# Mutating an antibody Fv against a YCII-related domain-containing protein

The target was a YCII-related domain-containing protein from Bacillota.

Target sequence: MILYAAILKTIDPKKDAEILDVHKAYLQKYIDEGKIFAKGPFTDHSGGLVIYKVDSYEEAKKLAENDPAVLEKSRTLTLKEWRSNIE

Starting Fv: VH: EVQLVQSGAEVKKPGSSVKVSCKASGGSFSGSTFSWVRQAPGQGLEWMGGIDLVLDTTNYAQKFQGRVTITADESTSTAYMELSSLRSEDTAVYYCARLTLVSSKYGISTTSWGQGTLVTVSS VL: NFMLTQPHSVSESPGKTVTISCTRSSGSKGRFPAYWYQQRPGSAPTTVIYRYTKRPSGVPDRFSGSIDSSSNSASLTISGLKTEDEADYYCQSYDSSNSRRVFGGGTKLTVL

A model of the two together, with the target as the first chain:
């Protein structure tokens, strides 16, 4: 299936810590709605990965860019369309 | 905390339409999702649909598809629900609600419900 | 076809504990994000549990939520029952296949 990988790199750790709960609440909303397939922090503490399950790149971009961590510039965003082998 | 204030009660004839407003105050409007939930007399809560202001999309319960239109005006912080082709069984209290926590850079706000709008459909 | 089933009514004495169940229709799989709402007569609903087991600020800790994945159910537990807890209680979740919200039929709690 086509999924969308949002790679988040932490660039302001102090700001990131201040908004972490806000970021988690945002993600949880879309997890509950079935629009996030998987998410989690990288073990090296460099940031995290969010895998969106939505119908288009444009929808994934709206969700990823409106993540509080991206809006508040505590993290940078790289978004990739991913043709997974998950069915 | 965000407060949701709805428009007043309405009496409608069968076959007409109603548009209920829901003004958000005391918190963020943009980036939210708003739901409309109705309750007929003596009955339970029934989700009609909602609008996601991040995706700029609506999602309607199948039962109301084709009769309900949910919109929002960010400049006035107001959501709207319009129900057309009214019948007597549409007599209910209509609630707007923010059923998911809304995050902002100043904290996490709680969920909130409007006070409800009674719509009576009678001949 | 996604449905949430609640008992129509439950009753219990002041000071005791009650549990209200919410069961997803058979064949439902995946996460069960359960929300619980309290509605007193003549009033708008209020949220008492969000996201499985979380309480909003101001909700007493005698309200708790739980999930049982093996029985495909969520539960609201109210301990130390008070007469003001007499209300209708609704569970709500999402059908993740279409992102639509679904409410249970509601449970009337009587505190005798």
């Amino acid at each position: 299936m086509i999924l969308y990988a949002a790679i988040l790199k932490t660039i302001d750790p102090k700001k990131d810590a201040e908004i972490l709960d806000v970021h988690k609440a945002y993600l949880q909303k879309y997890i509950d709605e079935g629009k996030i397939f998987a998410k989690g922090p990288f073990t090296d503490h460099s940031g995290g990965l969010v895998i969106y399950k939505v119908d288009s790149y444009e929808e994934a971009k709206k969700l990823a860019e409106n993540d509080p961590a991206v809006l508040e510039k505590s993290r940078t965003l790289t978004l990739k369309e991913w043709r997974s082998n998950i069915e | 905390e965000v407060q949701l204030v709805q428009s007043g009660a309405e009496v409608k004839k069968p076959g007409s339409s109603v548009k209920v407003s829901c003004k958000a105050s005391g918190g963020s409007f943009s980036g939210s999702t708003f739901s409309w939930v109705r309750q007929a007399p003596g009955q339970g809560l029934e989700w009609m649909g909602g609008i996601d202001l991040v995706l700029d999309t609506t999602n309607y319960a199948q039962k109301f598809q084709g009769r309900v239109t949910i919109t929002a005006d960010e400049s006035t912080s107001t959501a709207y629900m319009e129900l057309s082709s009214l019948r007597s069984e549409d007599t209910a209290v209509y609630y707007c609600a923010r059923l998911t926590l809304v995050s902002s850079k100043y904290g996490i706000s709680t969920t909130s419900w409007g006070q409800g709008t009674l719509v009576t459909v009678s001949s | 076809n996604f449905m949430l089933t609640q008992p129509h009514s439950v009753s219990e004495s002041p000071g005791k504990t009650v549990t209200i169940s919410c069961t997803r229709s058979s064949g439902s799989k995946g996460r069960f994000p359960a929300y619980w709402y309290q509605q007193r007569p003549g009033s708008a609903p209020t949220t008492v549990i969000y996201r499985y087991t979380k309480r909003p600020s101001g909700v007493p800790d005698r309200f708790s939520g739980s999930i049982d994945s093996s029985s495909n159910s969520a539960s609201l537990t109210i301990s130390g029952l008070k007469t003001e807890d007499e209300a209708d209680y609704y569970c709500q979740s999402y059908d993740s296949s279409n992102s639509r919200r679904v409410f249970g039929g509601g449970t009337k709690l009587t505190v005798l």

All structures and binding effects here were computed rather than measured, and may be mistaken.

## The heavy chain around Lys29 and Tyr30

The first mutant had glutamine in place of H:Thr33 and asparagine in place of H:Val54 (H: and L: mark the antibody's heavy and light chains, target residues have no prefix, and each chain is numbered sequentially). These mutations compromised predicted affinity. H:Thr33 had hydrogen-bonded to Lys29, whereas the glutamine only lay against it and bonded to Glu33. The asparagine exchanged valine's packing on Leu63 and Asn66 for hydrogen bonds with Tyr30 and Asn66. H:Asp52 also lost its salt bridge to Lys29, so the new polar contacts probably did not repay what they displaced.

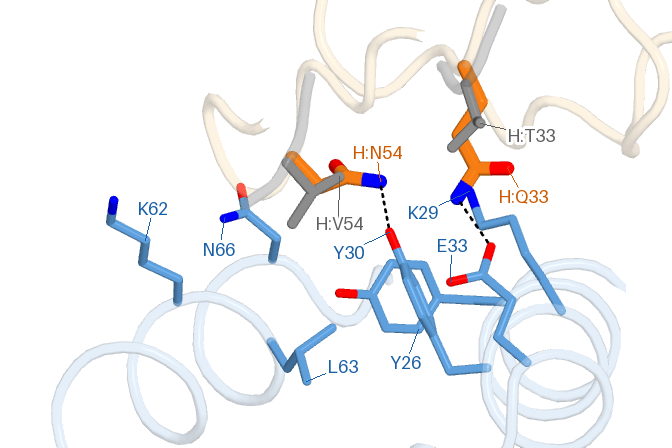
Glutamine in place of H:Thr33 and asparagine in place of H:Val54, with old side chains gray, new ones orange, and target residues including Lys29, Tyr30, Glu33 and Asn66 blue. Each close-up shows one of several predicted models, with close polar atoms joined by dashes; only those that persist from model to model count as bonds in the text.

With proline in place of H:Ser104, predicted affinity held. The serine had only grazed Val22, while the proline rested on Pro68 and Glu72, and H:Val102 reached Val22 and Ala25. The added contacts brought no clear benefit, and the starting design remained the baseline.

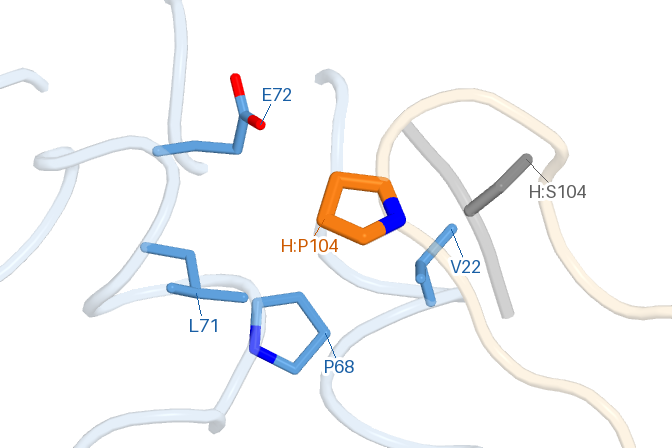
Proline in place of H:Ser104, with Val22, Pro68, Leu71 and Glu72.

With serine in place of H:Asp52, the modelled interface became far weaker. The aspartate had formed a salt bridge with Lys29 and both hydrogen-bonded to and leaned on Tyr30. Serine is shorter and uncharged, so losing those interactions is a plausible cause, but the mutant could not be placed reliably enough to read its contacts.

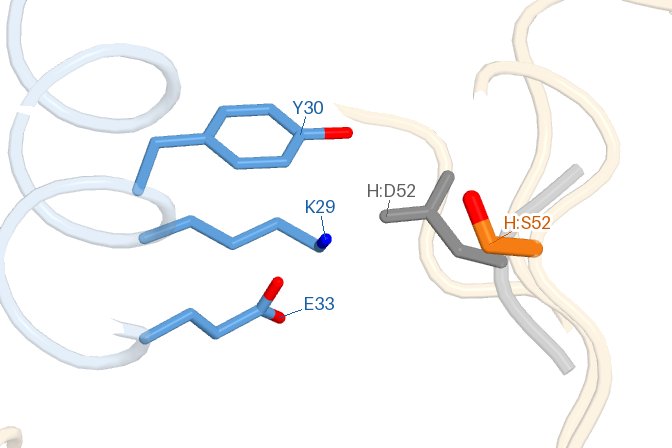
Serine in place of H:Asp52, with Lys29, Tyr30 and Glu33.

## The Asp32–Glu33 patch, CDR-H2 and CDR-H3

The next mutant had arginine in place of H:Gly107 and phenylalanine in place of L:Tyr94, and its predicted binding was better than the baseline's. The arginine, like the glycine, only brushed Val22, and the phenylalanine lay on Asp32 and Glu33 as the tyrosine had. Elsewhere, H:Val54 reached Lys62, H:Tyr106 reached Glu18, and Asp32 traded its contacts with L:Pro33 and L:Tyr35 for one with L:Arg31. This mutant alone could not separate the two mutations, and both went into the new baseline.

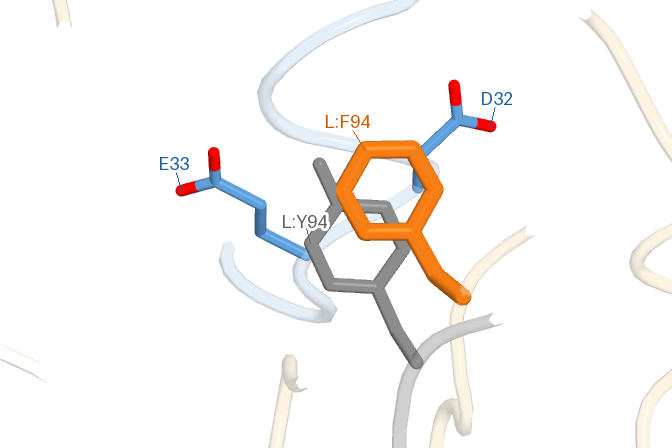
Phenylalanine in place of L:Tyr94, with Asp32 and Glu33.

Phenylalanine in place of H:Leu55 was predicted to be strongly affinity-reducing. The ring touched Lys35, Glu59 and Leu63 just as leucine had, but other contacts disappeared, including H:Val54 with Lys62 and H:Tyr106 with Glu18. A rigid, bulkier side chain may have kept the rest of the Fv from seating as before.

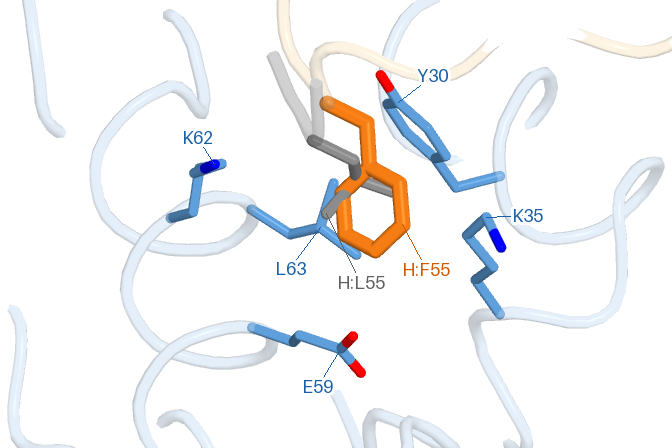
Phenylalanine in place of H:Leu55, with Tyr30, Lys35, Glu59, Lys62 and Leu63.

Putting leucine in place of H:Arg107 compromised predicted affinity. The faint contact with Val22 gave way to no consistent contact, and neighbouring H:Tyr106 came off Glu18 and Ile19. Leucine may have unsettled the loop while finding no hydrophobic partner of its own.

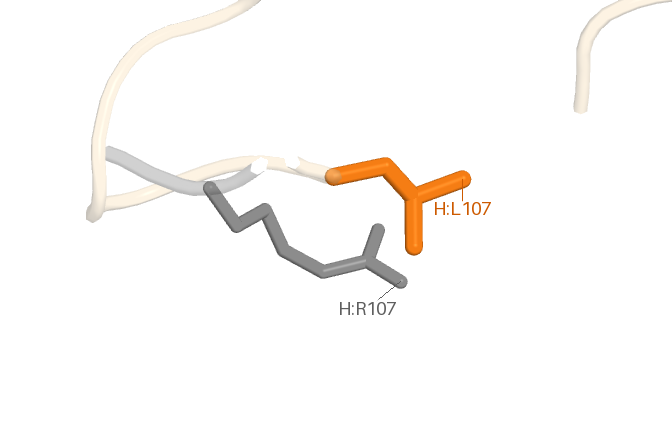
Leucine in place of H:Arg107, with the old binder overlaid on the new pose and no target residue near enough to draw.

With glutamate in place of H:Asp52 and serine in place of H:Thr100, computed affinity held. Glutamate kept the Lys29 salt bridge and the Tyr30 hydrogen bond, and serine still sat against Lys29. Set beside the earlier serine at H:52, this suggested that the carboxylate mattered more than exact side-chain length. Neither mutation was kept.

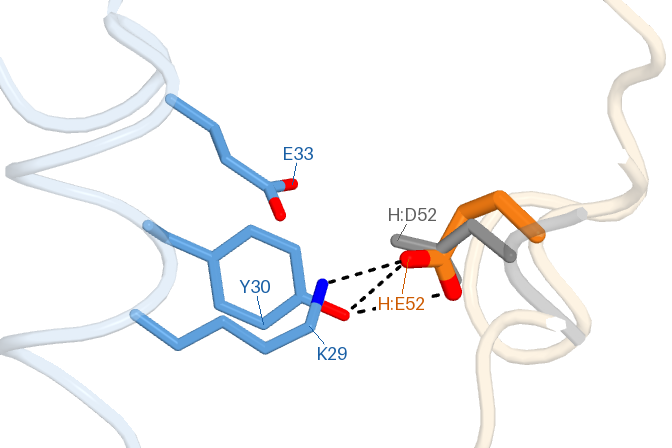
Glutamate in place of H:Asp52, with Lys29, Tyr30 and Glu33.

Tryptophan in place of L:Phe94 left the modelled interface neither stronger nor weaker. The larger ring still covered Asp32 and Glu33. L:Ser99 lost its hold on Glu33 while H:Leu101 gained Tyr26 and Lys29, perhaps an even trade, and phenylalanine stayed.

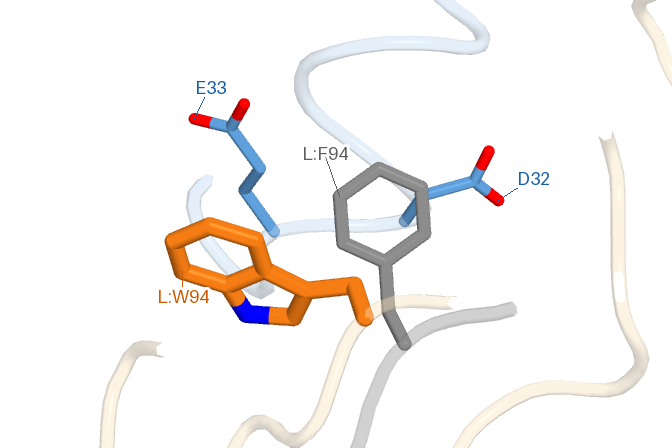
Tryptophan in place of L:Phe94, with Asp32 and Glu33.

With tyrosine back in place of L:Phe94, predicted binding was worse than the baseline's. The ring met the same two acidic residues, and L:Tyr35 regained its hydrogen bond to Asp32, while L:Arg31 let go of Asp32 and H:Val54 of Lys62. Because H:Arg107 was still present, this reversion isolated a benefit from phenylalanine. Tyrosine's hydroxyl made no hydrogen bond to the target, so it may have cost desolvation for no return.

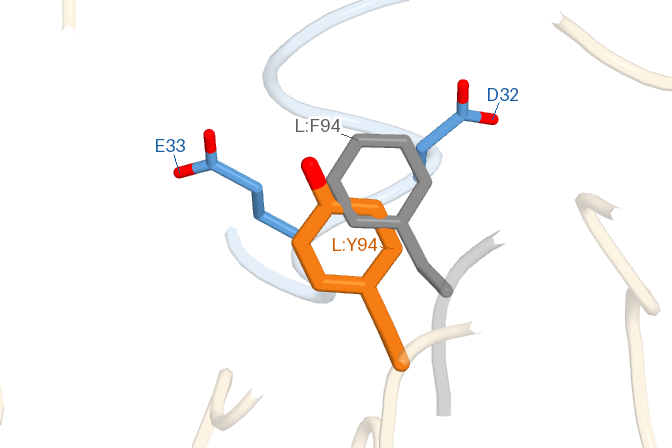
Tyrosine in place of L:Phe94, with Asp32 and Glu33.

## CDR-H3 along Val22 and Tyr26

Tyrosine in place of H:Ser103, together with valine in place of L:Pro33, was predicted to be affinity-enhancing. The serine had hardly reached Val22, but the tyrosine lay against both Val22 and Tyr26, a largely nonpolar surface suited to a ring. The valine met Asp32, where proline had made no lasting contact in the baseline, and L:Arg51 gained a salt bridge to that same aspartate. Either mutation could have supplied the gain, and both were carried forward.

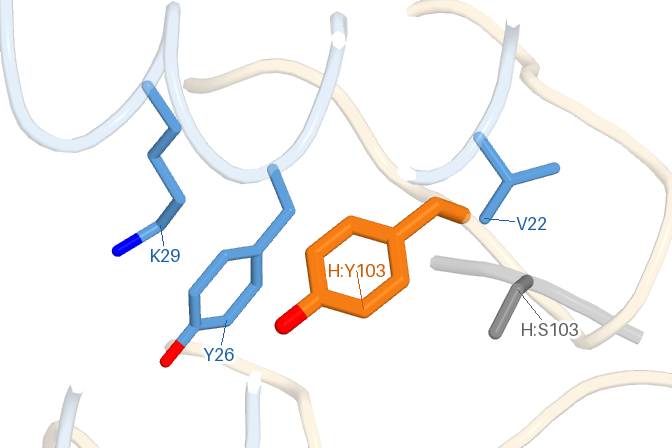
Tyrosine in place of H:Ser103, with Val22, Tyr26 and Lys29.

Glycine in place of H:Tyr103 and lysine in place of H:Ile108 severely compromised predicted affinity. Glycine gave up the ring's contacts, and lysine only skimmed Ala25 where isoleucine had covered Asp21, Val22 and Ala25. The Fv shifted on the target, and the salt bridge from H:Asp52 to Lys29 broke. Removing two hydrophobic supports at once was the likely cause, though their shares could not be separated.

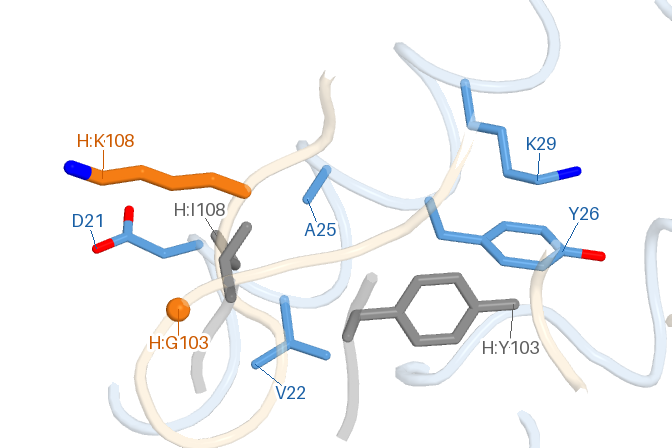
Glycine in place of H:Tyr103 and lysine in place of H:Ile108, with Asp21, Val22, Ala25, Tyr26 and Lys29.

As a result of valine in place of H:Lys105 and leucine in place of H:Arg107, predicted affinity decreased. The lysine's salt bridge to Glu72 was gone, and neither new side chain settled on the target. Since leucine at H:107 had already been unfavorable alone, the drop could not be pinned on the missing bridge.

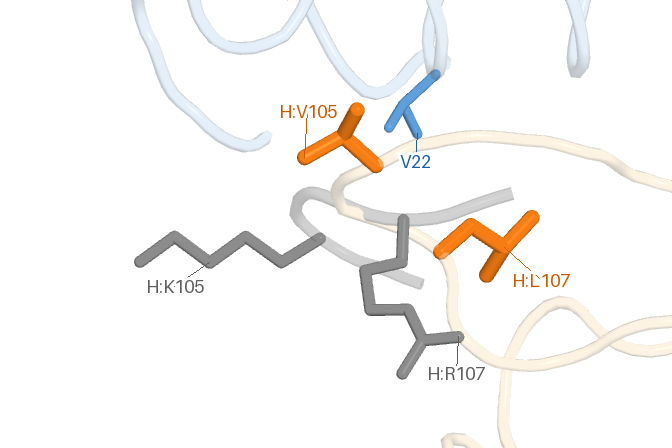
Valine in place of H:Lys105 and leucine in place of H:Arg107, with Val22 drawn and the old binder overlaid on the new pose.

With glycine back in place of H:Arg107, the modelled interface became neither stronger nor weaker. Both residues just grazed Val22. H:Tyr106 left Glu18 and Ile19, while L:Arg31 gained a salt bridge to Asp32. The arginine therefore looked dispensable, although it stayed in the baseline.

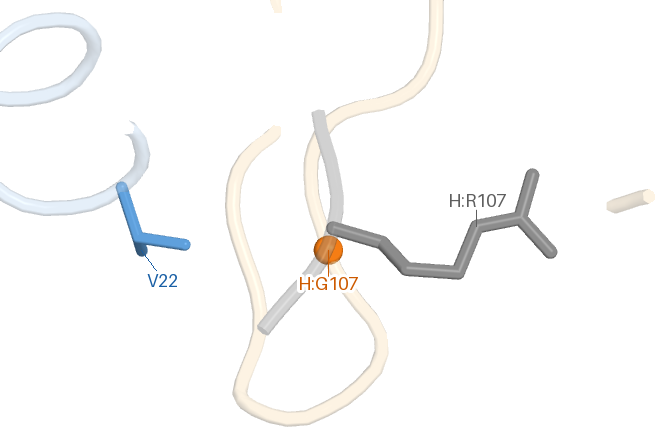
Glycine in place of H:Arg107, with Val22.

## The heavy-chain loops facing Glu59 to Glu72

With leucine in place of H:Gly31, predicted binding was better than the baseline's. Glycine had made no dependable contact, whereas leucine reached from CDR-H1 to Asn66 and Leu71 without costing contacts elsewhere. It probably helped by covering unused surface, including a nonpolar side chain, and it joined the baseline.

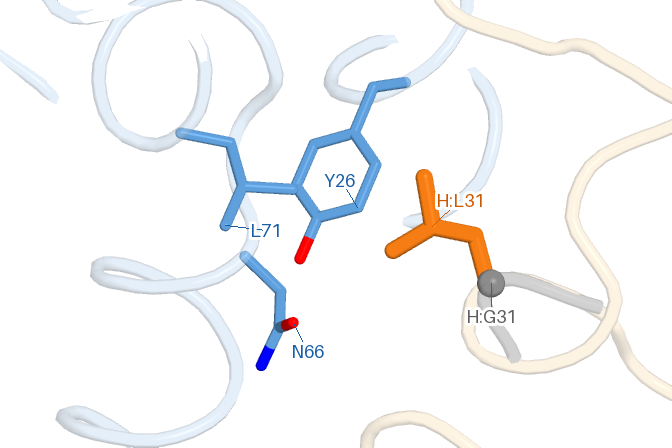
Leucine in place of H:Gly31, with Tyr26, Asn66 and Leu71.

Alanine in place of H:Thr58, paired with glycine in place of H:Arg107, was computed to be affinity-neutral. Neither residue at H:58 engaged the target, and H:107 remained at the fringe of Val22. H:Tyr103 gained Lys29, while the H:Lys105 salt bridge and the H:Tyr106 contacts with Glu18 and Ile19 lapsed, hinting that they contributed little. The baseline was unchanged.

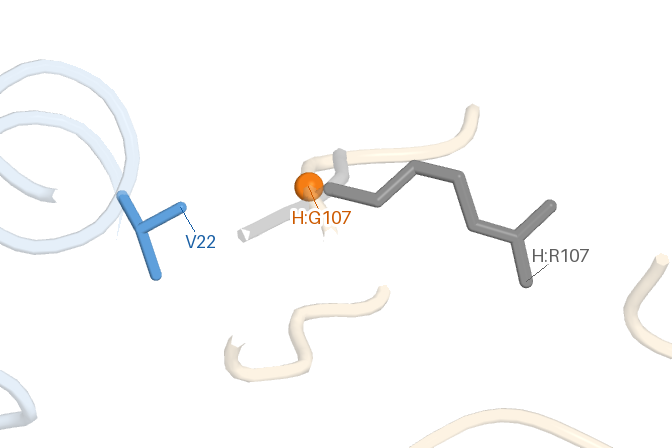
Glycine in place of H:Arg107, beside Val22.

Tyrosine in place of H:Leu55 and arginine in place of H:Lys105 compromised predicted affinity. Arginine preserved the bridge to Glu72. Tyrosine spread across Tyr30, Glu59, Lys62 and Leu63, but the backbone hydrogen bond with Lys62 was lost, and CDR-H3 gave up contacts with Glu18, Asp21 and Val22. Given the earlier phenylalanine, the ring at H:55 was the likelier culprit, though this pair did not isolate it.

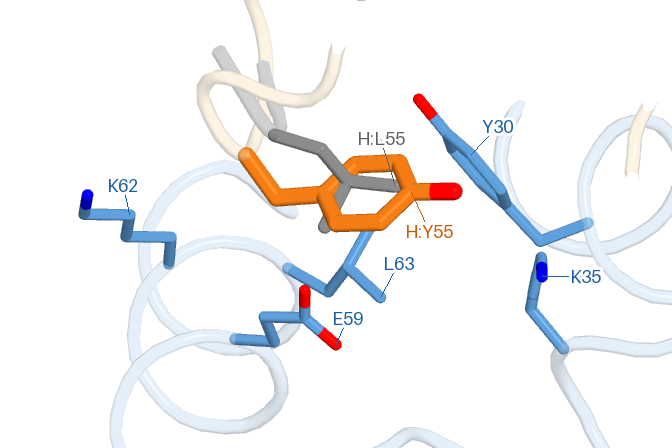
Tyrosine in place of H:Leu55, with Tyr30, Lys35, Glu59, Lys62 and Leu63.

With glycine in place of H:Asp56 and asparagine in place of H:Tyr106, predicted affinity held. The aspartate's salt bridge to Lys62 vanished, and asparagine only brushed Glu18 and Ile19, where tyrosine had rested. Those contacts apparently carried little weight, and neither mutation was kept.

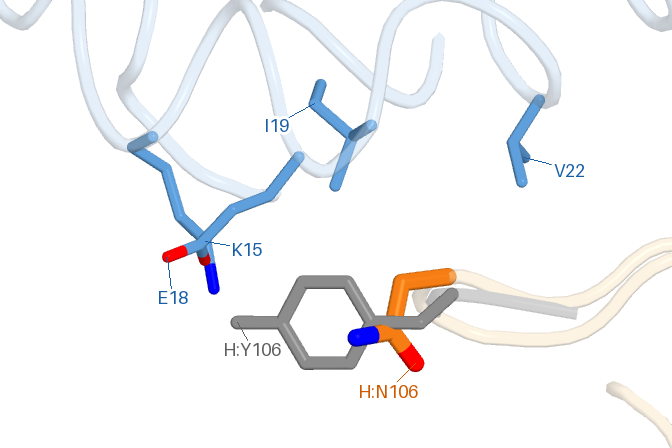
Asparagine in place of H:Tyr106, with Lys15, Glu18, Ile19 and Val22.

## The whole interface

The best design had leucine in place of H:Gly31, tyrosine in place of H:Ser103, arginine in place of H:Gly107, valine in place of L:Pro33 and phenylalanine in place of L:Tyr94. It was predicted to bind far better than the starting Fv, with a confidently modelled interface.

Final Fv: VH: EVQLVQSGAEVKKPGSSVKVSCKASGGSFSLSTFSWVRQAPGQGLEWMGGIDLVLDTTNYAQKFQGRVTITADESTSTAYMELSSLRSEDTAVYYCARLTLVYSKYRISTTSWGQGTLVTVSS VL: NFMLTQPHSVSESPGKTVTISCTRSSGSKGRFVAYWYQQRPGSAPTTVIYRYTKRPSGVPDRFSGSIDSSSNSASLTISGLKTEDEADYYCQSFDSSNSRRVFGGGTKLTVL

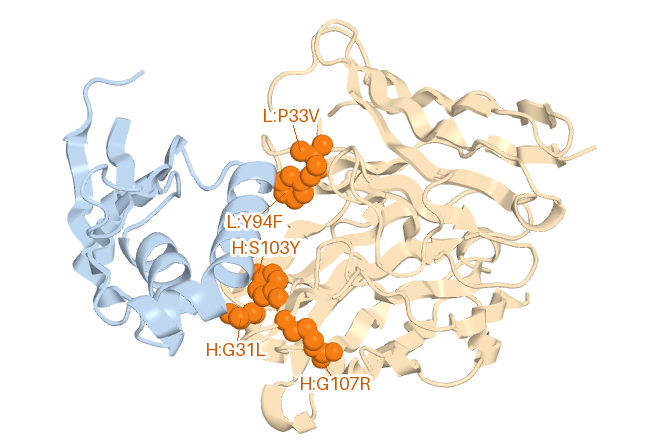
The final complex, with the target pale blue, the binder pale orange, and side chains that differ from the start as orange spheres.

The predictions favored a carboxylate at H:52, either aspartate or glutamate, facing Lys29 and Tyr30. Around it they favored hydrophobic packing: leucine at H:55 against Leu63, leucine at H:31 against Asn66 and Leu71, and phenylalanine or tryptophan at L:94 by Glu33. Tyrosine at H:103 and isoleucine at H:108 over Val22, Ala25 and Tyr26 also looked useful, as did valine at L:33 by Asp32, though each was tested only in a pair. H:Asp56 and H:Tyr106 appeared replaceable, and H:107 accepted glycine or arginine.

The predictions argued against serine at H:52, aromatic rings at H:55, leucine at H:107 and tyrosine at L:94. They also disfavored putting amide side chains at H:33 and H:54 together, or stripping the hydrophobic side chains from H:103 and H:108 together, both of which broke the salt bridge to Lys29.